User: The target is an antibiotic biosynthesis monooxygenase from an unclassified Herbaspirillum.

Target sequence: MQKILISYSTRPERADENADLIRDVFDELRKTAPEGLRYMALRAANGQFFHFLQAPEGVEPFAQSEAFASFQWDIRTRLLAPAQRLDVTVVGSYGMTDDDS

Starting nanobody binder, numbered sequentially along its chain: QVQLVESGGGLVQAGDSLRLACAASGITLSDAMAGWFRQAPGKEREYIARISKITGRTYYADSVKGRYTISRDNAKNTAYLQMNSLKPEDTANYYCAAMSKAYFDNIGNGNLYWGQGTQVTVSS

Here is the predicted structure of the unmutated complex.
């Protein structure tokens, strides 16, 4: 299992658009229900976004995702600076994601 | 060896229409998200339109919505941008782009192929 954390900040005027594109990704995921994928996206009040993904090693979970392609299409125009990627280890979790609306 | 070749740019008057074409080789546009960006002098490149690979649904930036129409001819492997009611602020270099796959670990960049661009100049 690979575990990846990605963070970035958007231009303030583009944050709602960014969030809407992310919601479309999750709407698609609920329909396709890909095996072994766990994924959470968060928006902070300061305009920072966080994406946490857990997936099998060597899997490209969004290669065929139209919603993710739409989100990624013009993301460079929404970002204030390049996104930061971290490989992470989960130190703990409890009761997460029942509230993803 | 993906190649995107734009054509149809030029000098026009405010209120005129233009149609841009993007002929693709090395990539099948029906299997890709395709679209257009533009870049005015001294400004950052901006998204203007895209067409989805699976549904063929079209999307537009607010600055061009209602004036521009994107389409795709799968038999010719060509995307088009119809630009109506052109304004001087539409003056820019227009780039065709395509994305065949999206990747999570390259989230901030996208994996787009780009054309060389075609200049559109709208005089008042």
């Amino acid at each position: 299992m690979q575990k990846i954390l990605i963070s970035y900040s958007t231009r303030p005027e583009r944050a709602d658009e960014n969030a809407d594109l992310i919601r479309d990704v999750f709407d698609e995921l609920r329909k396709t229900a890909p095996e072994g994928l766990r994924y959470m996206a968060l928006r902070a009040a300061n305009g920072q976004f966080f994406h946490f993904l857990q997936a099998p090693e060597g899997v490209e979970p969004f290669a065929q995702s139209e919603a993710f392609a739409s989100f990624q299409w013009d993301i460079r125009t929404r970002l204030l600076a390049p996104a930061q990627r971290l490989d992470v280890t989960v130190v703990g979790s409890y009761g997460m994601t029942d509230d993803d609306s | 060896q993906v190649q995107l070749v734009e054509s149809g740019g030029g000098l026009v008057q405010a209120g005129d229409s233009l149609r841009l074409a993007c002929a693709a080789s090395g990539i099948t546009l029906s299997d890709a998200m395709a679209g257009w960006f533009r870049q005015a002098p001294g400004k950052e490149r901006e998204y203007i339109a895209r067409i989805s690979k699976i549904t063929g649904r079209t999307y537009y930036a607010d600055s061009v919505k209602g004036r521009y129409t994107i389409s795709r001819d799968n038999a010719k492997n060509t995307a088009y941008l119809q630009m109506n009611s052109l304004k001087p602020e539409d003056t820019a270099n227009y780039y065709c782009a395509a994305m065949s796959k999206a990747y999570f670990d390259n989230i901030g960049n996208g994996n787009l192929y780009w054309g060389q661009g075609t200049q559109v100049t709208v005089s008042s």

Reply: Every structure and effect here is a computed prediction, with no lab measurement behind it.

User: I'm deciding whether to order the binder's p.Met33Val variant. Does it bind better or worse than the starting template?

Reply: Worse; predicted binding drops. Met33, in the binder's CDR1, lies against Ala69, Ser70 and Trp73 on a target helix. Valine keeps only the Trp73 contact, probably because its short, branched side chain cannot reach as far along the helix as flexible methionine. The template keeps Met33.

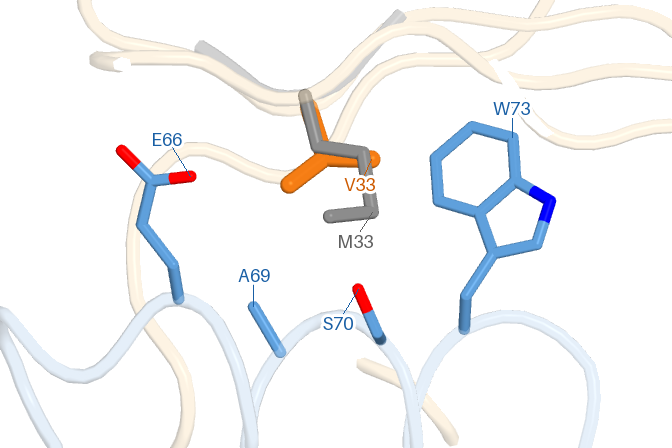
The p.Met33Val replacement beside target Glu66, Ala69, Ser70 and Trp73, with the old side chain gray, the new one orange and target residues blue. Throughout, dashed lines are the polar contacts of just the one model drawn; the discussion ignores those that don't recur across predictions.

User: Would you expect p.Ala34Ile with p.Gly110Arg to destabilise the complex?

Reply: Yes, the complex is predicted to be destabilised. Binder position 34 only grazes target Trp73 with either side chain. In CDR3, Gly110 brushes target Gln72, whereas arginine puts a positive charge near target Arg76. Elsewhere, binder Asp105 gains a salt bridge to target Arg85, and binder Met99 loses contact with Gln72. Charge repulsion is a plausible cause, though the two replacements are not separated. Neither is kept.

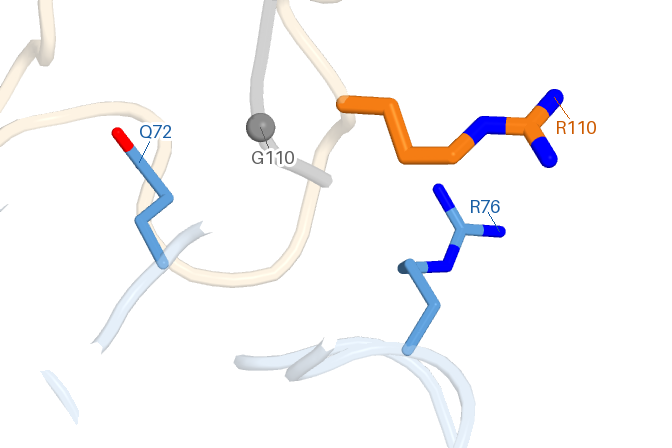
The p.Gly110Arg replacement with target Gln72 and Arg76.

User: Do p.Gly35Thr and p.Asn106Tyr together make a better or a worse binder?

Reply: A far worse binder, by prediction. In the template, Gly35 sits at the edge of target Trp73, and the backbone of binder Asn106 hydrogen-bonds to target Gln72. The variant cannot be placed reliably on the target, so there are no new contacts to interpret. Either larger side chain might crowd the interface. The template stands.

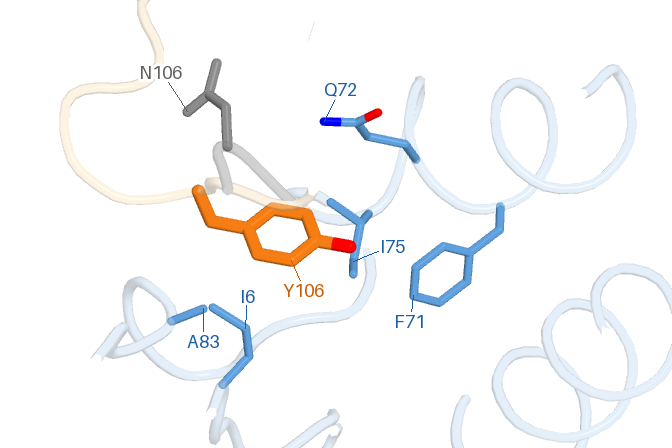
The site of p.Asn106Tyr with target Ile6, Phe71, Gln72, Ile75 and Ala83.

User: Rate p.Ala97Ile for its effect on binding.

Reply: Very harmful, according to the prediction. Binder Ala97, at the base of CDR3, rests against target Trp73. With isoleucine, no dependable bound arrangement emerges. The likely inference is that a methyl group fits beside the tryptophan ring while a bulky, branched side chain does not, however hydrophobic it is. Ala97 stays.

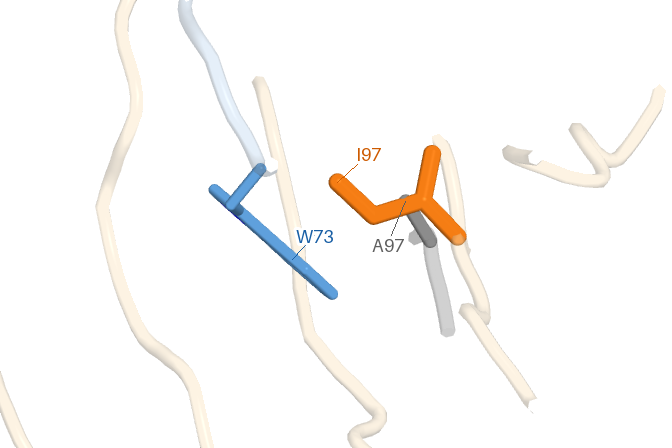
The site of p.Ala97Ile with target Trp73.

User: Is p.Gly110Pro likely to be harmful to binding?

Reply: No, it is predicted to be beneficial. Where binder Gly110 hardly reaches target Gln72, proline nestles against Gln72, Ile75 and Arg76 of the target helix. Its ring supplies packing surface without the charge that arginine brings here, and may also stiffen CDR3 in a suitable shape. This variant becomes the template.

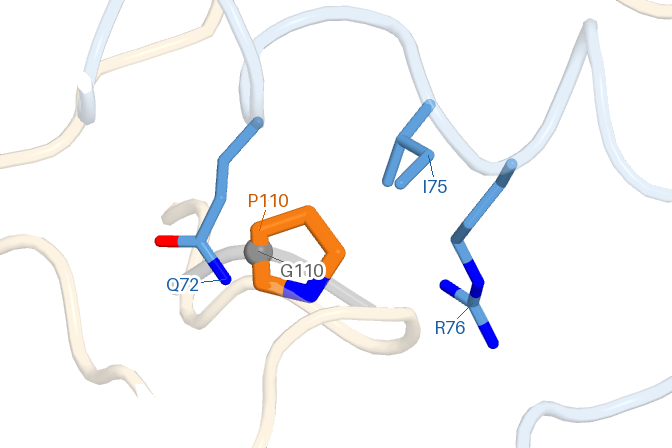
The p.Gly110Pro replacement with target Gln72, Ile75 and Arg76.

User: Would a p.Gly108Val variant bind better or worse than this template?

Reply: Neither; predicted binding is about the same. Binder Gly108 lightly touches target Ile75, Arg76, Leu79 and Ala83. Valine sits more firmly against target Ile6, Ala83 and Arg85, and binder Tyr103 picks up target Ala63. However, target Gln72 loses its hydrogen bonds to the backbone of binder Asn106 and Ile107, along with its contact with binder Pro110. Gains and losses may cancel, and the template is unchanged.

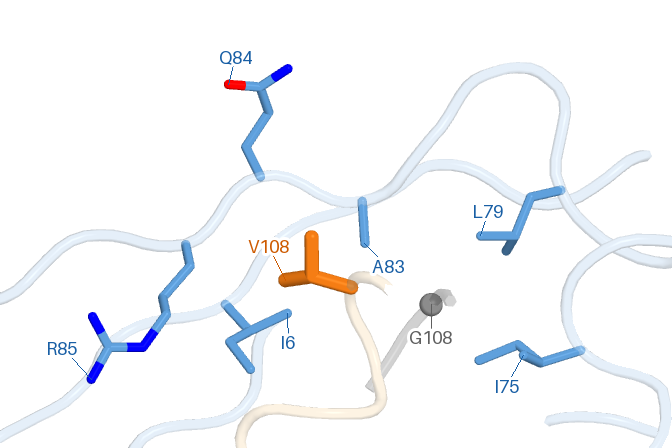
The p.Gly108Val replacement with target Ile6, Ile75, Leu79, Ala83 and Arg85.

User: Would you expect p.Ser52Asn plus p.Ser100Thr to destabilise the complex?

Reply: No, modelled stability stays about the same. In the binder's CDR2, Ser52 hydrogen-bonds to target Glu66, while asparagine simply leans against it, suggesting that this bond is dispensable. Binder position 100 skims target Ala63 as either serine or threonine. Neither replacement is carried forward.

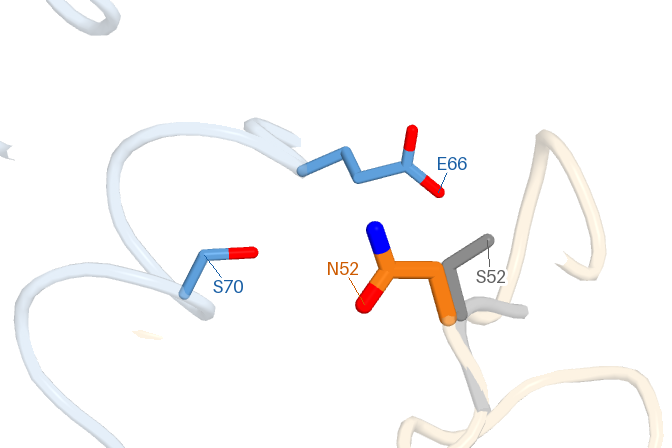
The p.Ser52Asn replacement with target Glu66 and Ser70.

User: Does combining p.Ile107Ala and p.Pro110Ala give a better or a worse binder?

Reply: A worse binder is predicted. Binder Ile107 nests among target Ile6, Tyr8, His51, Phe68 and Phe71, with its backbone bonded to target Gln72. Alanine retains only Ile6. At binder position 110, alanine keeps Gln72 but gives up target Ile75 and Arg76. Both replacements remove nonpolar surface, so either could contribute, and neither enters the template.

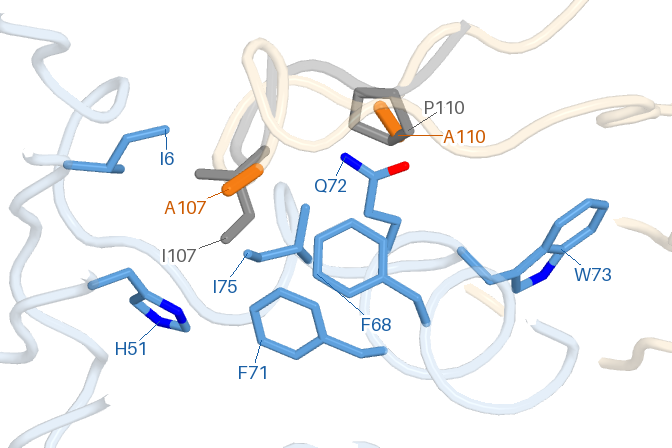
The p.Ile107Ala and p.Pro110Ala replacements with target Ile6, His51, Phe68, Phe71, Gln72 and Ile75.

User: Rate p.Asp105Leu together with p.Gly108Asp.

Reply: Beneficial for predicted binding. Binder Asp105 touches target Arg85 but holds its negative charge near target Glu60. Leucine removes that charge, contacts target Ile4, Glu60 and Arg85, and hydrogen-bonds to the last two through its backbone. Binder Asp108 goes beyond glycine's faint contacts: its backbone bonds to target Arg76, and its side chain bonds to the backbone of target Ala83, which it also lies against.

Nearby, binder Ala102 and Phe104 gain backbone hydrogen bonds to target Ala63 and Glu60 respectively, and binder Ser52 settles against target Glu66. Binder Phe104 loses target Ile4, and binder Pro110 loses target Ile75. Less repulsion and more hydrogen bonding could both help, so the credit belongs to the pair. Both join the template.

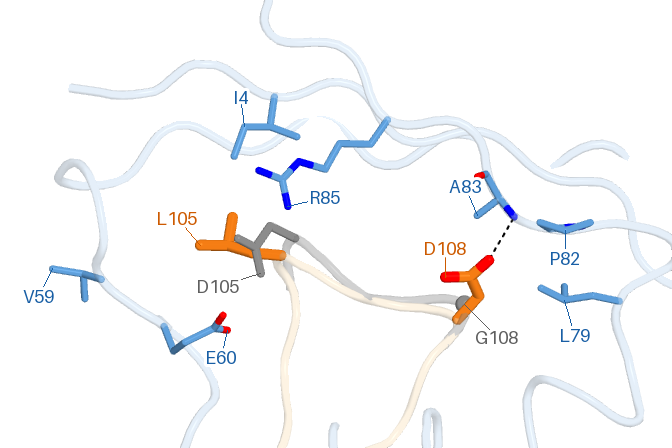
The p.Asp105Leu and p.Gly108Asp replacements with target Ile4, Glu60, Ala83 and Arg85.

User: Is p.Ile54His with p.Leu105Asn likely to harm binding?

Reply: No, the pair is expected to be neutral. Binder His54 keeps the backbone hydrogen bond to target Glu66 but lacks isoleucine's packing there. Binder Asn105 makes only glancing contact with target Gln2, Ile4, Glu60 and Arg85. Binder Phe104 regains Ile4 while losing target Pro61 and its bond to Glu60. Leucine's contacts therefore seem dispensable, perhaps because asparagine also avoids a negative charge beside Glu60. The template keeps Ile54 and Leu105.

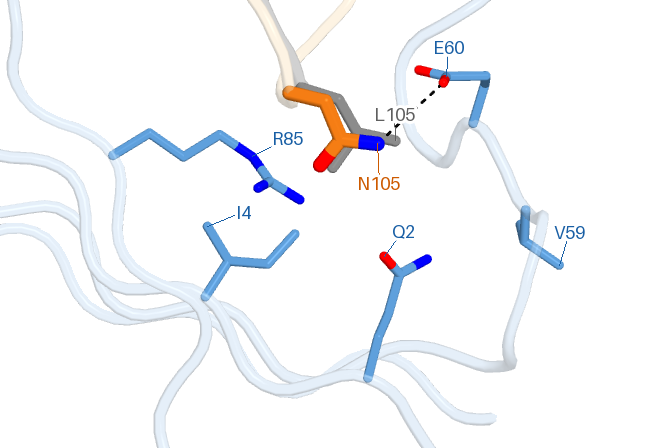
The p.Leu105Asn replacement with target Gln2, Ile4, Glu60 and Arg85.

User: I'm considering ordering p.Met33Asp with p.Ser100Glu. Does that bind better or worse than the template?

Reply: Worse; computed binding falls. Like valine, aspartate at binder position 33 keeps target Trp73 but loses Ala69 and Ser70. Binder Ser100 skirts target Ala63 and Gln64, and glutamate finds no lasting partner. Target Glu66 also loses its packing with binder Ser52 and its bond to the backbone of binder Lys53, while binder Leu105 packs less against target Glu60. The loss of methionine's reach echoes the first round, though adding negative charge near an acidic surface may matter too. Both replacements are dropped.

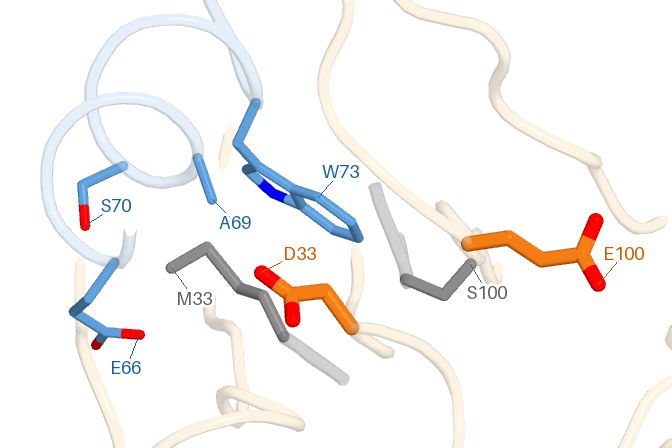
The p.Met33Asp and p.Ser100Glu replacements with target Glu66, Ala69, Ser70 and Trp73.

User: Would you expect p.Phe104Met with p.Ile107Ala to destabilise the complex?

Reply: Yes, a large destabilisation is predicted. Binder Phe104 fills a pocket lined by target Ile6, Tyr39, His51, Leu53, Pro61, Phe62 and Phe68, of which methionine reaches only Leu53, Pro61 and Phe62. Binder Ala107 loses all of isoleucine's packing, and binder Leu105 no longer rests on target Glu60. Both replaced positions keep their backbone hydrogen bonds, which suggests those bonds cannot make up for a poorly filled hydrophobic pocket. The template stays as it is.

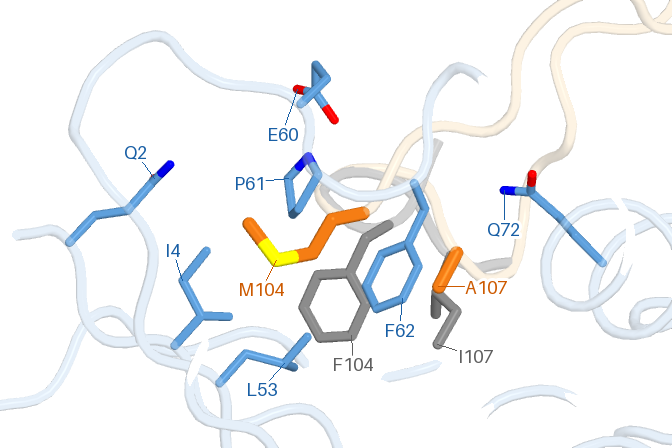
The p.Phe104Met and p.Ile107Ala replacements with target Leu53, Glu60, Pro61, Phe62 and Gln72.

User: Does p.Lys101Gln turn the template into a better or a worse binder?

Reply: Neither; it is predicted to stay comparable. Binder Lys101 just brushes Ala63 and Gln64 in a target loop. Glutamine sits closer against Ala63, but neither that small contact nor the lost charge appears to count for much. Lys101 remains.

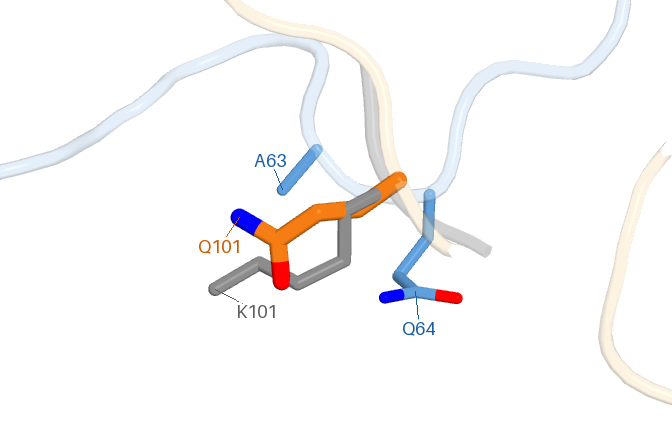
The p.Lys101Gln replacement with target Ala63 and Gln64.

User: How would you rate p.Tyr59Phe?

Reply: Most likely neutral for predicted binding. Binder position 59, in CDR2, makes only marginal contact with target Ser70 with either ring. The tyrosine hydroxyl seems to contribute little in this template, which keeps Tyr59.

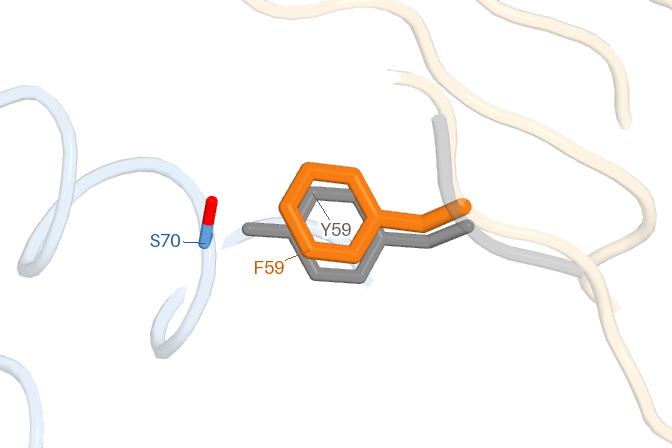
The p.Tyr59Phe replacement with target Ser70.

User: Are p.Lys101Tyr and p.Phe104Tyr together likely to be harmful?

Reply: Yes, they are expected to harm binding. Binder Tyr101 firms up the contact with target Ala63, much as glutamine does. Binder Tyr104 keeps target Leu53, Pro61, Phe62 and Phe68 but loses Ile6, Tyr39, His51 and the backbone bond to Glu60. Binder Asp108 gains target Leu79, while binder Ser52 and Leu105 lose packing against target Glu66 and Glu60 respectively. The pocket may accommodate the added hydroxyl poorly, although this round does not isolate it. Neither replacement is kept.

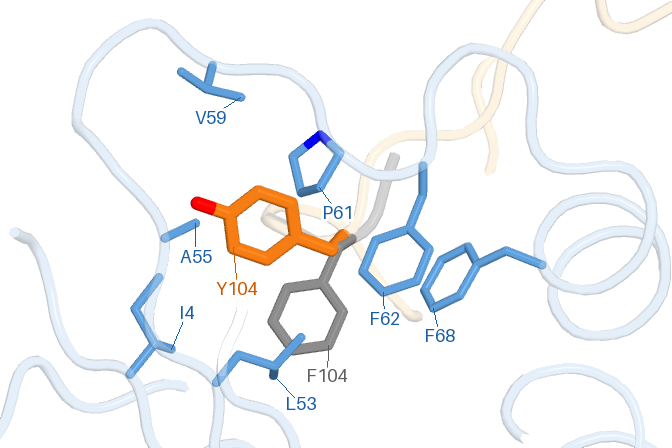
The p.Phe104Tyr replacement with target Leu53, Pro61, Phe62 and Phe68.

User: If I order p.Arg50Tyr with p.Tyr59Leu, should it bind better or worse than the template?

Reply: Worse; modelled binding declines. Like arginine, tyrosine at binder position 50 lies against target Ser70 and Trp73, and it adds a hydrogen bond to Ser70. Binder Leu59 loses tyrosine's faint touch on Ser70, and binder Asp108 gains target Pro82. These contacts do not explain the decline. The template retains Arg50 and Tyr59.

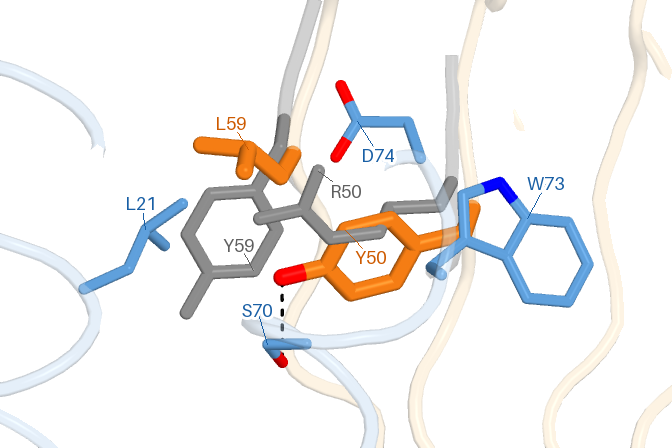
The p.Arg50Tyr and p.Tyr59Leu replacements with target Leu21, Ser70, Trp73 and Asp74.

User: Would you expect p.Ser52Leu with p.Tyr103Ser to destabilise the complex?

Reply: No, the complex is predicted to be stabilised. Binder Leu52 gives up serine's hydrogen bond to target Glu66 but spans both Glu66 and Ser70. Binder Ser103 trades tyrosine's packing against target Glu60 for a hydrogen bond, a natural match between hydroxyl and carboxylate, and keeps the backbone bond to target Gln72. Binder Arg50 now bonds to both the side chain and backbone of target Ser70, and binder Thr55 meets Glu66. Either replacement could be responsible, and both are carried forward.

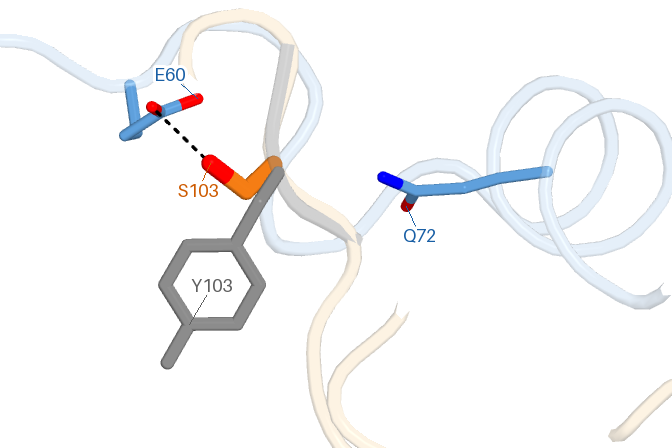
The p.Tyr103Ser replacement with target Glu60 and Gln72.

User: Which design is best overall?

Reply: The one carrying p.Ser52Leu, p.Tyr103Ser, p.Asp105Leu, p.Gly108Asp and p.Gly110Pro. It is predicted to bind far better than the starting nanobody, and its interface is modelled with confidence.

Its sequence: QVQLVESGGGLVQAGDSLRLACAASGITLSDAMAGWFRQAPGKEREYIARILKITGRTYYADSVKGRYTISRDNAKNTAYLQMNSLKPEDTANYYCAAMSKASFLNIDNPNLYWGQGTQVTVSS

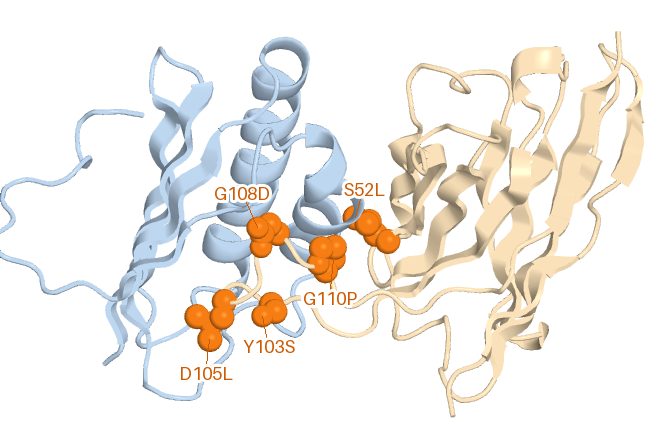
The whole final complex, with the target pale blue, the binder pale orange and the side chains that differ from the start as orange spheres.

User: What does this target want from a binder?

Reply: The predictions favor large nonpolar side chains, binder Phe104 and Ile107, in the pocket around target Ile6, His51 and Phe68. They also favor a close fit around target Trp73, with long Met33 and small Ala97 on the binder. Binder Arg50 sits there too, forming a salt bridge with target Asp74 in the best design.

Around these anchors, they favor proline at binder position 110 against the target helix, and an uncharged residue at 105 paired with hydrogen-bonding Asp108. Binder Leu52 and Ser103 are likewise supported as a pair, one packing and the other bonding. Binder positions 54, 59, 100 and 101 tolerate at least some changes.

They argue against shortening binder residue 33 or enlarging 97. Less certainly, because the evidence comes from paired replacements, they also discourage trimming 107, putting methionine or tyrosine at 104, adding bulk at 35 and 106, replacing Arg50 along with Tyr59, and placing like charges beside target Glu60 or Arg76.